The target is a DUF6883 domain-containing protein from Rubrobacteraceae.

Target sequence: MSTPGNPKPLPPAGWFASGEIDRRKFDEYLLSPTHPEGKHKLRLWESIFGIGVGNGARLEQLIRNQVGGGVVSERAPREDTRRFGVLIEDFEGPSGRGPVLTAWASDHGDYRELKPRLVTALPVVK

Starting binder sequence: QALSPKEAKEDRDAIVFLYEMMKARGVELSPRQEEFIRLYEEGNFEENGGREPPKEAQEAVRRLFAQ

This is the structural model for those sequences.
Amino acid sequence: MSTPGNPKPLPPAGWFASGEIDRRKFDEYLLSPTHPEGKHKLRLWESIFGIGVGNGARLEQLIRNQVGGGVVSERAPREDTRRFGVLIEDFEGPSGRGPVLTAWASDHGDYRELKPRLVTALPVVK
Amino acid sequence: QALSPKEAKEDRDAIVFLYEMMKARGVELSPRQEEFIRLYEEGNFEENGGREPPKEAQEAVRRLFAQ
């Protein structure tokens, strides 16, 4: 097993604010009351922040507005895909505040040339 | 439109990463969150050799989210 050579630098958190967010992932999964896995995440978004069914555009805006202040981490890449986490420590929603973790991927090439895409987002709860 | 199987797998893999970030920051995970990590790690062999996880482990993860 070989160790990678020089690690690539972490992207600035502001790069994630311009990333690709598939709004259907919010409305049809994360905020879906009928999706088998997503409905449990909907309960978290609703109870903590007041973000519910049909609010995919609002969730997108809130993430874009706040991810640039987040803490960036990187995990091992998968093939050519770099993978990141961005913690928004005090995410402000319509009716509450709290930490939110976002997961991002950058397919192929240098992050300076491509936009990341949002993979998922999760409120931090106990 | 709902997540494809590939998107769902990527989502679950990302959730494990996010839970590990929580642990690294000193957040105590709930028993359910710890069980999710354990089930995912048992079922995901791609990072350890490219094998598909056992069907039982994949189904257990799905049951955990289907409550």
């Amino acid at each position: 097993m070989s160790t990678p050579g020089n690690p690539k630098p972490l992207p600035p958190a502001g790069w994630f604010a311009s990333g690709e967010i598939d709004r259907r992932k919010f409305d049809e999964y994360l905020l879906s009351p009928t999706h088998p896995e997503g409905k449990h995440k909907l309960r978290l978004w609703e109870s903590i922040f007041g973000i519910g069914v049909g609010n995919g555009a609002r969730l997108e805006q809130l993430i874009r507005n706040q991810v640039g202040g987040g803490v960036v981490s990187e995990r091992a890449p998968r093939e050519d895909t770099r993978r990141f986490g961005v913690l928004i420590e005090d995410f402000e929603g319509p009716s509450g505040r709290g930490p939110v973790l976002t997961a991002w991927a950058s397919d192929h090439g240098d992050y300076r040339e491509l936009k990341p895409r949002l993979v998922t987002a999760l409120p931090v709860v106990k | 439109q709902a997540l494809s199987p590939k998107e769902a797998k990527e989502d679950r893999d990302a959730i494990v990463f996010l839970y590990e970030m929580m642990k690294a920051r000193g957040v105590e995970l709930s028993p359910r969150q710890e069980e999710f990590i354990r089930l995912y790690e048992e079922g995901n062999f791609e990072e350890n050799g490219g094998r598909e996880p056992p069907k039982e482990a994949q189904e257990a993860v799905r049951r955990l989210f289907a409550q």

Nothing here is measured in a lab: every structure and every effect is a computer prediction.

What does D13Y/E46A do to the starting binder? Its Asp13, in helix 1, forms salt bridges with the target's Arg75, Arg78 and Arg83. Glu46, in helix 2, has no lasting contact.

Prediction: Computed binding goes down, and the mutant has no reliable placement. Removing a negative charge from a cluster of arginines is the likelier cause.

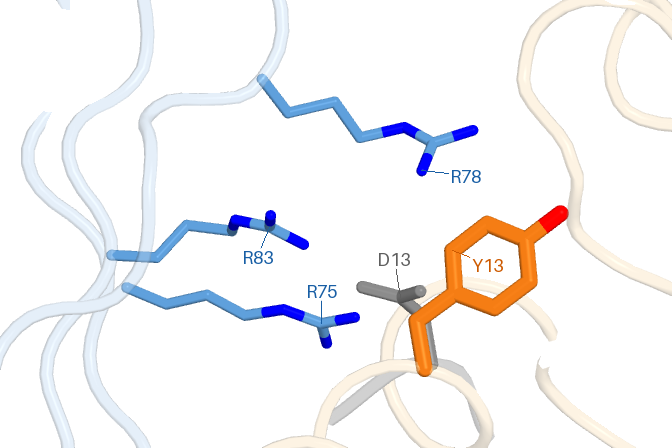
D13Y beside target Arg75, Arg78 and Arg83, with the old side chain gray, the new one orange and the target's residues blue. Only one of the repeated predictions is pictured each time, with dashes for its possible hydrogen bonds; the text follows the consensus of the predictions, so the two can differ.

How does A14Y/M21L fare? In the binder's first helix, Ala14 rests on target Val119, and Met21 on target Ser73, Gly85 and Leu101.

Prediction: The loss is large, with no clear binding mode. Tyrosine may not fit where alanine sat, or branched leucine may lack methionine's reach.

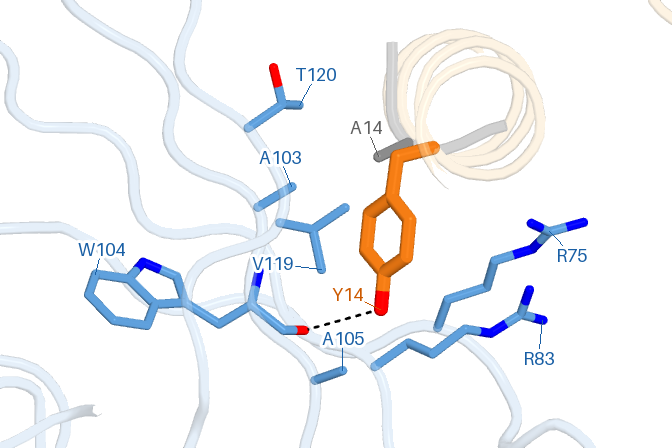
A14Y near target Ala103, Ala105 and Val119.

What about I15L/Q67S? The binder's Ile15 grazes target Lys41, Thr120 and Leu122, and its terminal Gln67 grazes target Arg43.

Prediction: The pair is harmless but no help, and is not kept. Leu15 brushes the same residues, Ser67 brushes target His40 and Arg43, and binder Val27 gains target Val124. Such light contacts probably matter little.

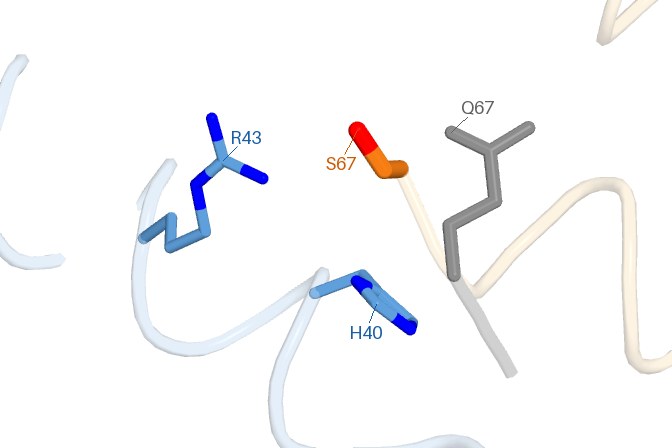
Q67S near target His40 and Arg43.

Does F65Y/Q67N matter? Binder Phe65, in helix 3, lies against target His40 and Lys41, while Gln67 hardly reaches the target.

Prediction: Computed binding is about unchanged, so the starting design stays. Tyr65 retains Lys41 but not His40, and Asn67 makes no regular contact. Keeping the ring may make this a mild change.

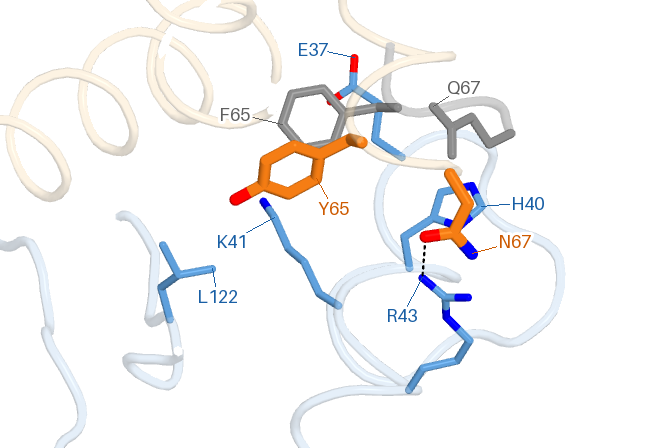
F65Y/Q67N near target His40, Lys41 and Arg43.

What follows from I15L/F17V? Binder Ile15 makes only glancing contacts, while Phe17 covers target Arg75, Phe84 and Gly85.

Prediction: The mutant comes out behind, without a settled position. Since I15L was tolerated earlier, suspicion falls on valine, which covers less surface than a ring and favors helices less.

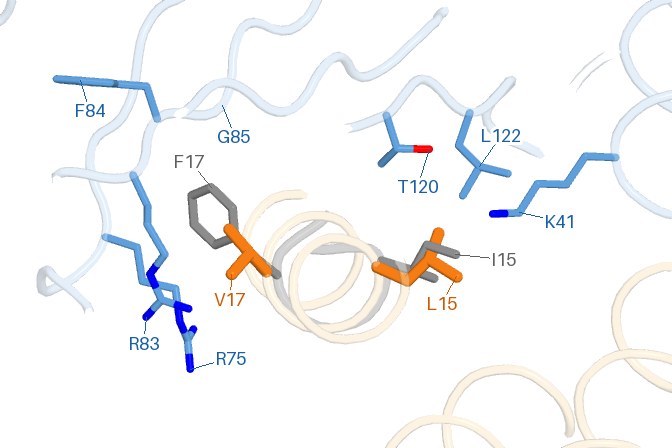
I15L/F17V near target Arg75, Phe84, Gly85 and Leu122.

How about D13W/L18I? The binder's Asp13 faces the target's arginines, and its Leu18 sits on the target strand at Leu101, Thr102 and Ala103.

Prediction: The modelled interaction gets weaker, and the placement is uncertain. Again an aromatic ring replaces the charge at position 13, though isoleucine's different branching could also contribute.

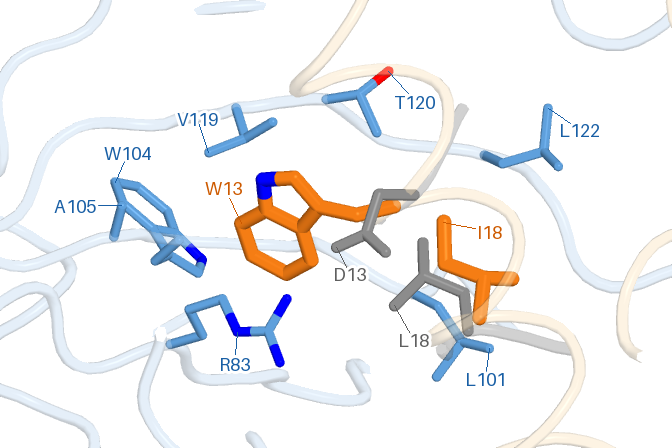
D13W/L18I near target Arg83, Leu101 and Val119.

What happens with D11R/Q67N? Binder Asp11, in helix 1, hydrogen-bonds to target Tyr29 and Thr120 and pairs with Lys41, but also lies near the target's negative Glu37. Gln67 skims target Arg43.

Prediction: This is a large gain, and the mutant becomes the best design so far. Arg11 lies against Tyr29 and forms a salt bridge with Glu37, while Asn67 skims target Lys39. The binder shifts: its Leu18 and Met22 reach target Leu122, and its Arg32 hydrogen-bonds to target His40, while its Leu3, Asp13 and Phe17 each give up a contact. Turning repulsion into attraction is the likely reason, as Q67N brought no gain in its earlier pairing.

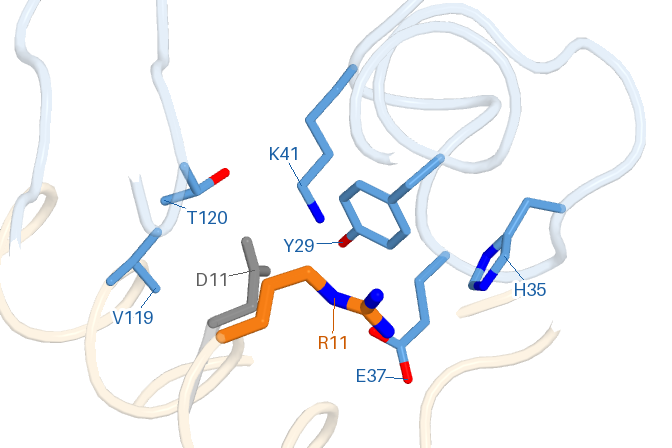
D11R among target Tyr29, Glu37, Lys41 and Thr120.

With both substitutions carried forward, what does Q1R/R25Y do? Binder Gln1 brushes target Arg24 and Glu28. Arg25, late in helix 1, leans on target Leu87 and pairs with Glu89.

Prediction: The mutant falls far behind and cannot be placed reliably. Tyrosine cannot make that salt bridge, and Arg1 may be repelled by the target's Arg24.

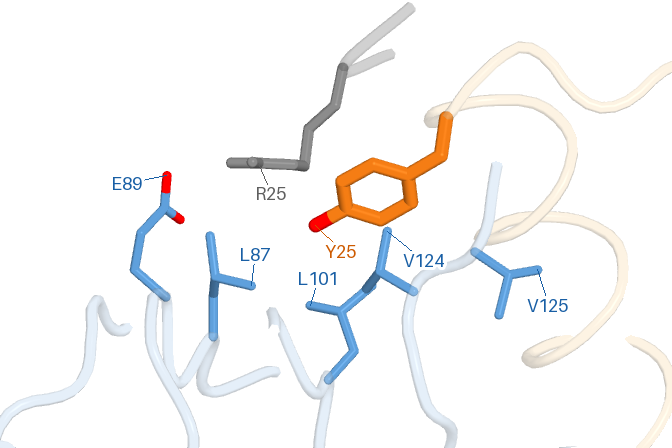
R25Y, overlaid on the earlier pose, near target Leu87 and Glu89.

Where does R12L/A66L lead? The binder's Arg12 forms a salt bridge with target Glu37, and Ala66, in its tail, has no consistent partner.

Prediction: The pair is harmful. Neither leucine engages the target. Binder Phe65 gains target Tyr29, but binder Met22 loses target Leu101 and Leu122. Less positive charge beside Glu37 may be responsible.

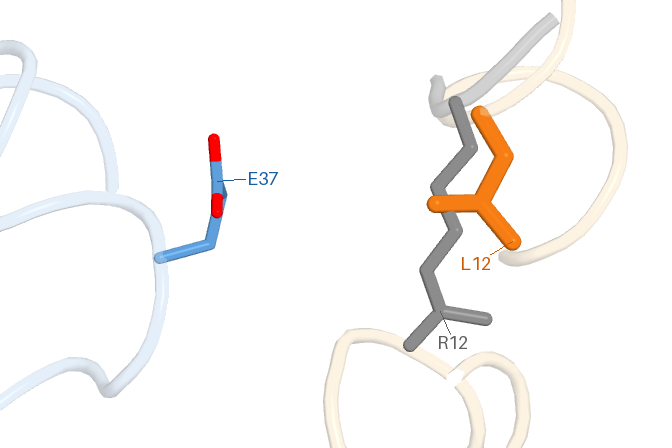
R12L beside target Glu37.

What is the effect of L18R/F65M? Binder Leu18 contacts target Leu101, Thr102, Ala103 and Leu122. Phe65 now lies on target Pro36 and Glu37, with a backbone hydrogen bond to Lys39.

Prediction: Computed binding drops steeply, leaving no dependable pose. Burying a charge on a mostly nonpolar patch is probably costly, although the lost ring may count too.

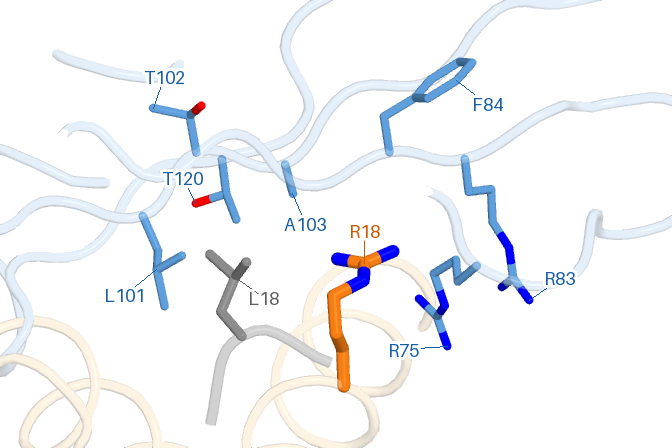
L18R, overlaid on the earlier pose, near target Leu101, Thr102 and Ala103.

And L18D/R25Q? The binder's Leu18 fills that same patch, and its Arg25 meets target Leu87 and Glu89.

Prediction: The modelled interaction is far weaker, with no clear placement. Aspartate likely suits the oily surface poorly, and neutral glutamine gives up a salt bridge.

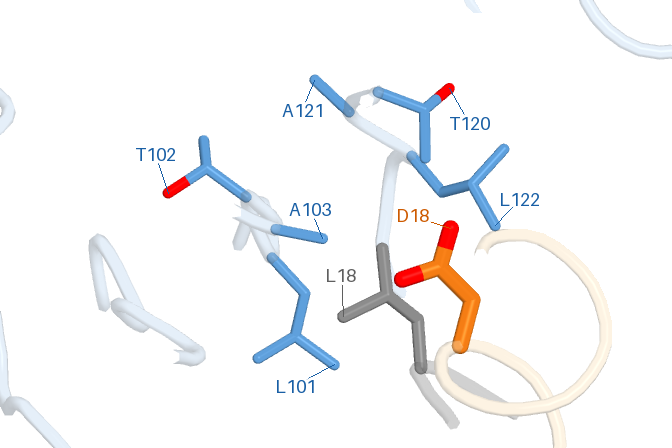
L18D, overlaid on the earlier pose, near target Leu101, Ala103 and Leu122.

What comes of R11F/R32L? Binder Arg11 contacts target Tyr29 and Glu37, and Arg32, in helix 2, rests on and hydrogen-bonds to target His40.

Prediction: A large loss results. Phe11 presses against target Glu37, Lys41 and Thr120, while Leu32 loses its hold. Binder Leu3, Phe17 and Met21 add contacts, and Met22 loses target Leu122. Nonpolar packing apparently cannot replace the polar links.

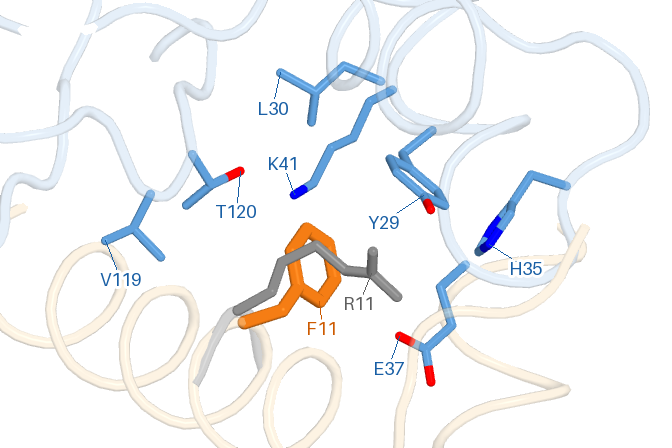
R11F among target Tyr29, Glu37, Lys41 and Thr120.

How does E10D/R25K compare? Binder Glu10, in helix 1, pairs with target Arg117 and rests on Val119. Arg25 contacts target Leu87 and Glu89.

Prediction: The pair is very harmful, and the binder finds no definite position. Both charges survive but both side chains shorten, so reach may matter.

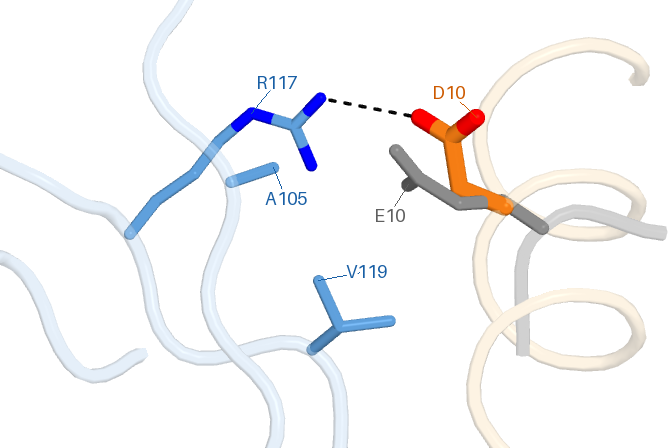
E10D near target Arg117 and Val119.

What does I15F/L18F bring? Binder Ile15 now rests on target Tyr29 and Leu122, and Leu18 on the patch around target Leu101.

Prediction: The mutant comes out far behind. Phe15 touches target Lys41, Thr120 and Leu122, and Phe18 spreads onto target Thr120 and Ala121. Despite other new contacts, binder Arg12, Ala14 and Met22 lose target Glu37, Val119 and Leu122, respectively. The bulkier rings may dislodge the helix.

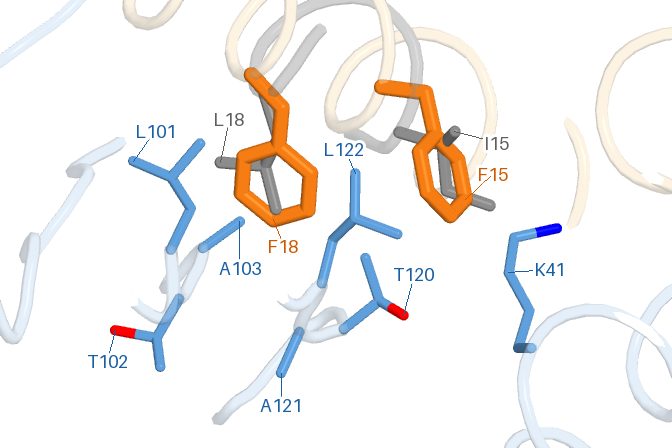
I15F/L18F near target Lys41, Leu101, Thr120 and Leu122.

What about E46W/F65H? Binder Glu46 has no stable partner on the target, while Phe65 contacts target Pro36, Glu37 and Lys39.

Prediction: Computed binding goes up, making this the best design so far. Neither new residue touches the target consistently, so the contacts do not explain the gain.

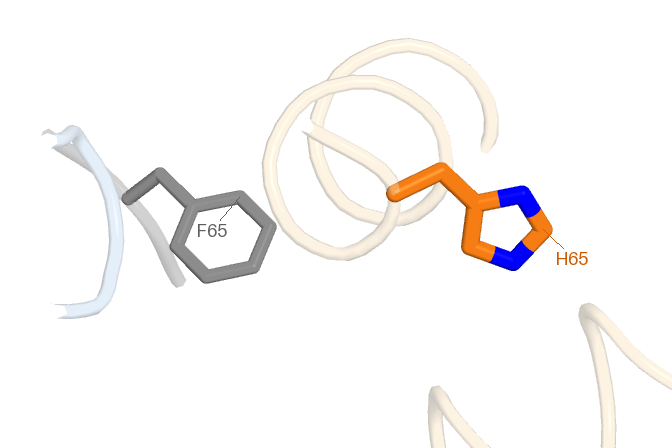
F65H, with the old binder overlaid on the new pose and no target residue near enough to draw.

Starting from that mutant, what does E42R/E47D do? Both glutamates are in the binder's second helix, without lasting target contacts.

Prediction: The modelled interaction weakens greatly. The new residues also stay off the target. Binder Phe17 and His65 gain contacts, while binder Gln1 loses target Arg24 and binder Phe36 loses target Glu37. The cause is unclear and may lie in the binder's own fold.

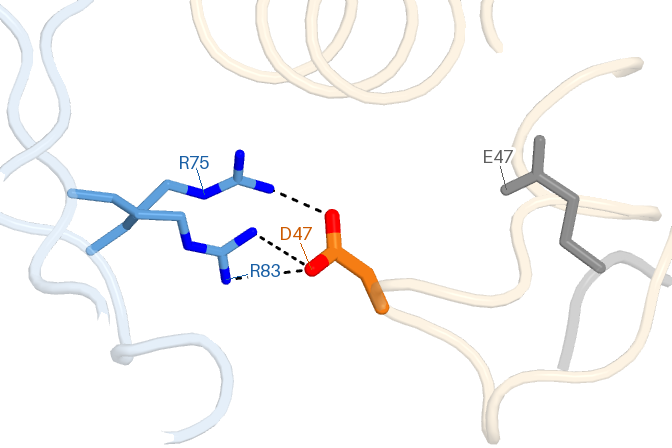
E47D with target Arg75 and Arg83.

The best design overall carries D11R/E46W/F65H/Q67N. It is predicted to bind far better than the start, with a confidently modelled interface.

Final binder sequence: QALSPKEAKERRDAIVFLYEMMKARGVELSPRQEEFIRLYEEGNFWENGGREPPKEAQEAVRRLHAN

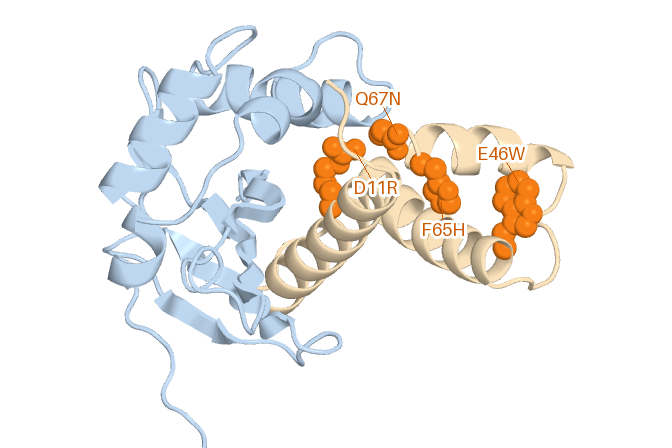
The final complex, with the target pale blue, the binder pale orange and the side chains that differ from the start as orange spheres.

The predictions favor a binder whose first helix lays closely fitting nonpolar side chains across the target's strands: small Ala14 on target Val119, aromatic Phe17 on Arg75 and Gly85, and Ile15, Leu18, Tyr19, Met21 and Met22 over the surface formed by target Leu101, Ala103, Leu122 and Val124.

Around this core, they favor binder Glu10 facing target Arg117, Asp13 facing Arg75 and Arg83, and a long arginine at binder position 25 beside target Leu87. Near target Tyr29, Glu37 and His40, they favor arginines at binder positions 11, 12 and 32, although the salt bridges to Glu37 do not persist in the final model. Binder position 67 appears tolerant.

The changes to avoid, as predicted, are charge or extra bulk at position 18, a large residue at 14, a small one at 17, and shortening or neutralizing the charged side chains around the core. Because substitutions always come in pairs here, each single-position preference remains an inference.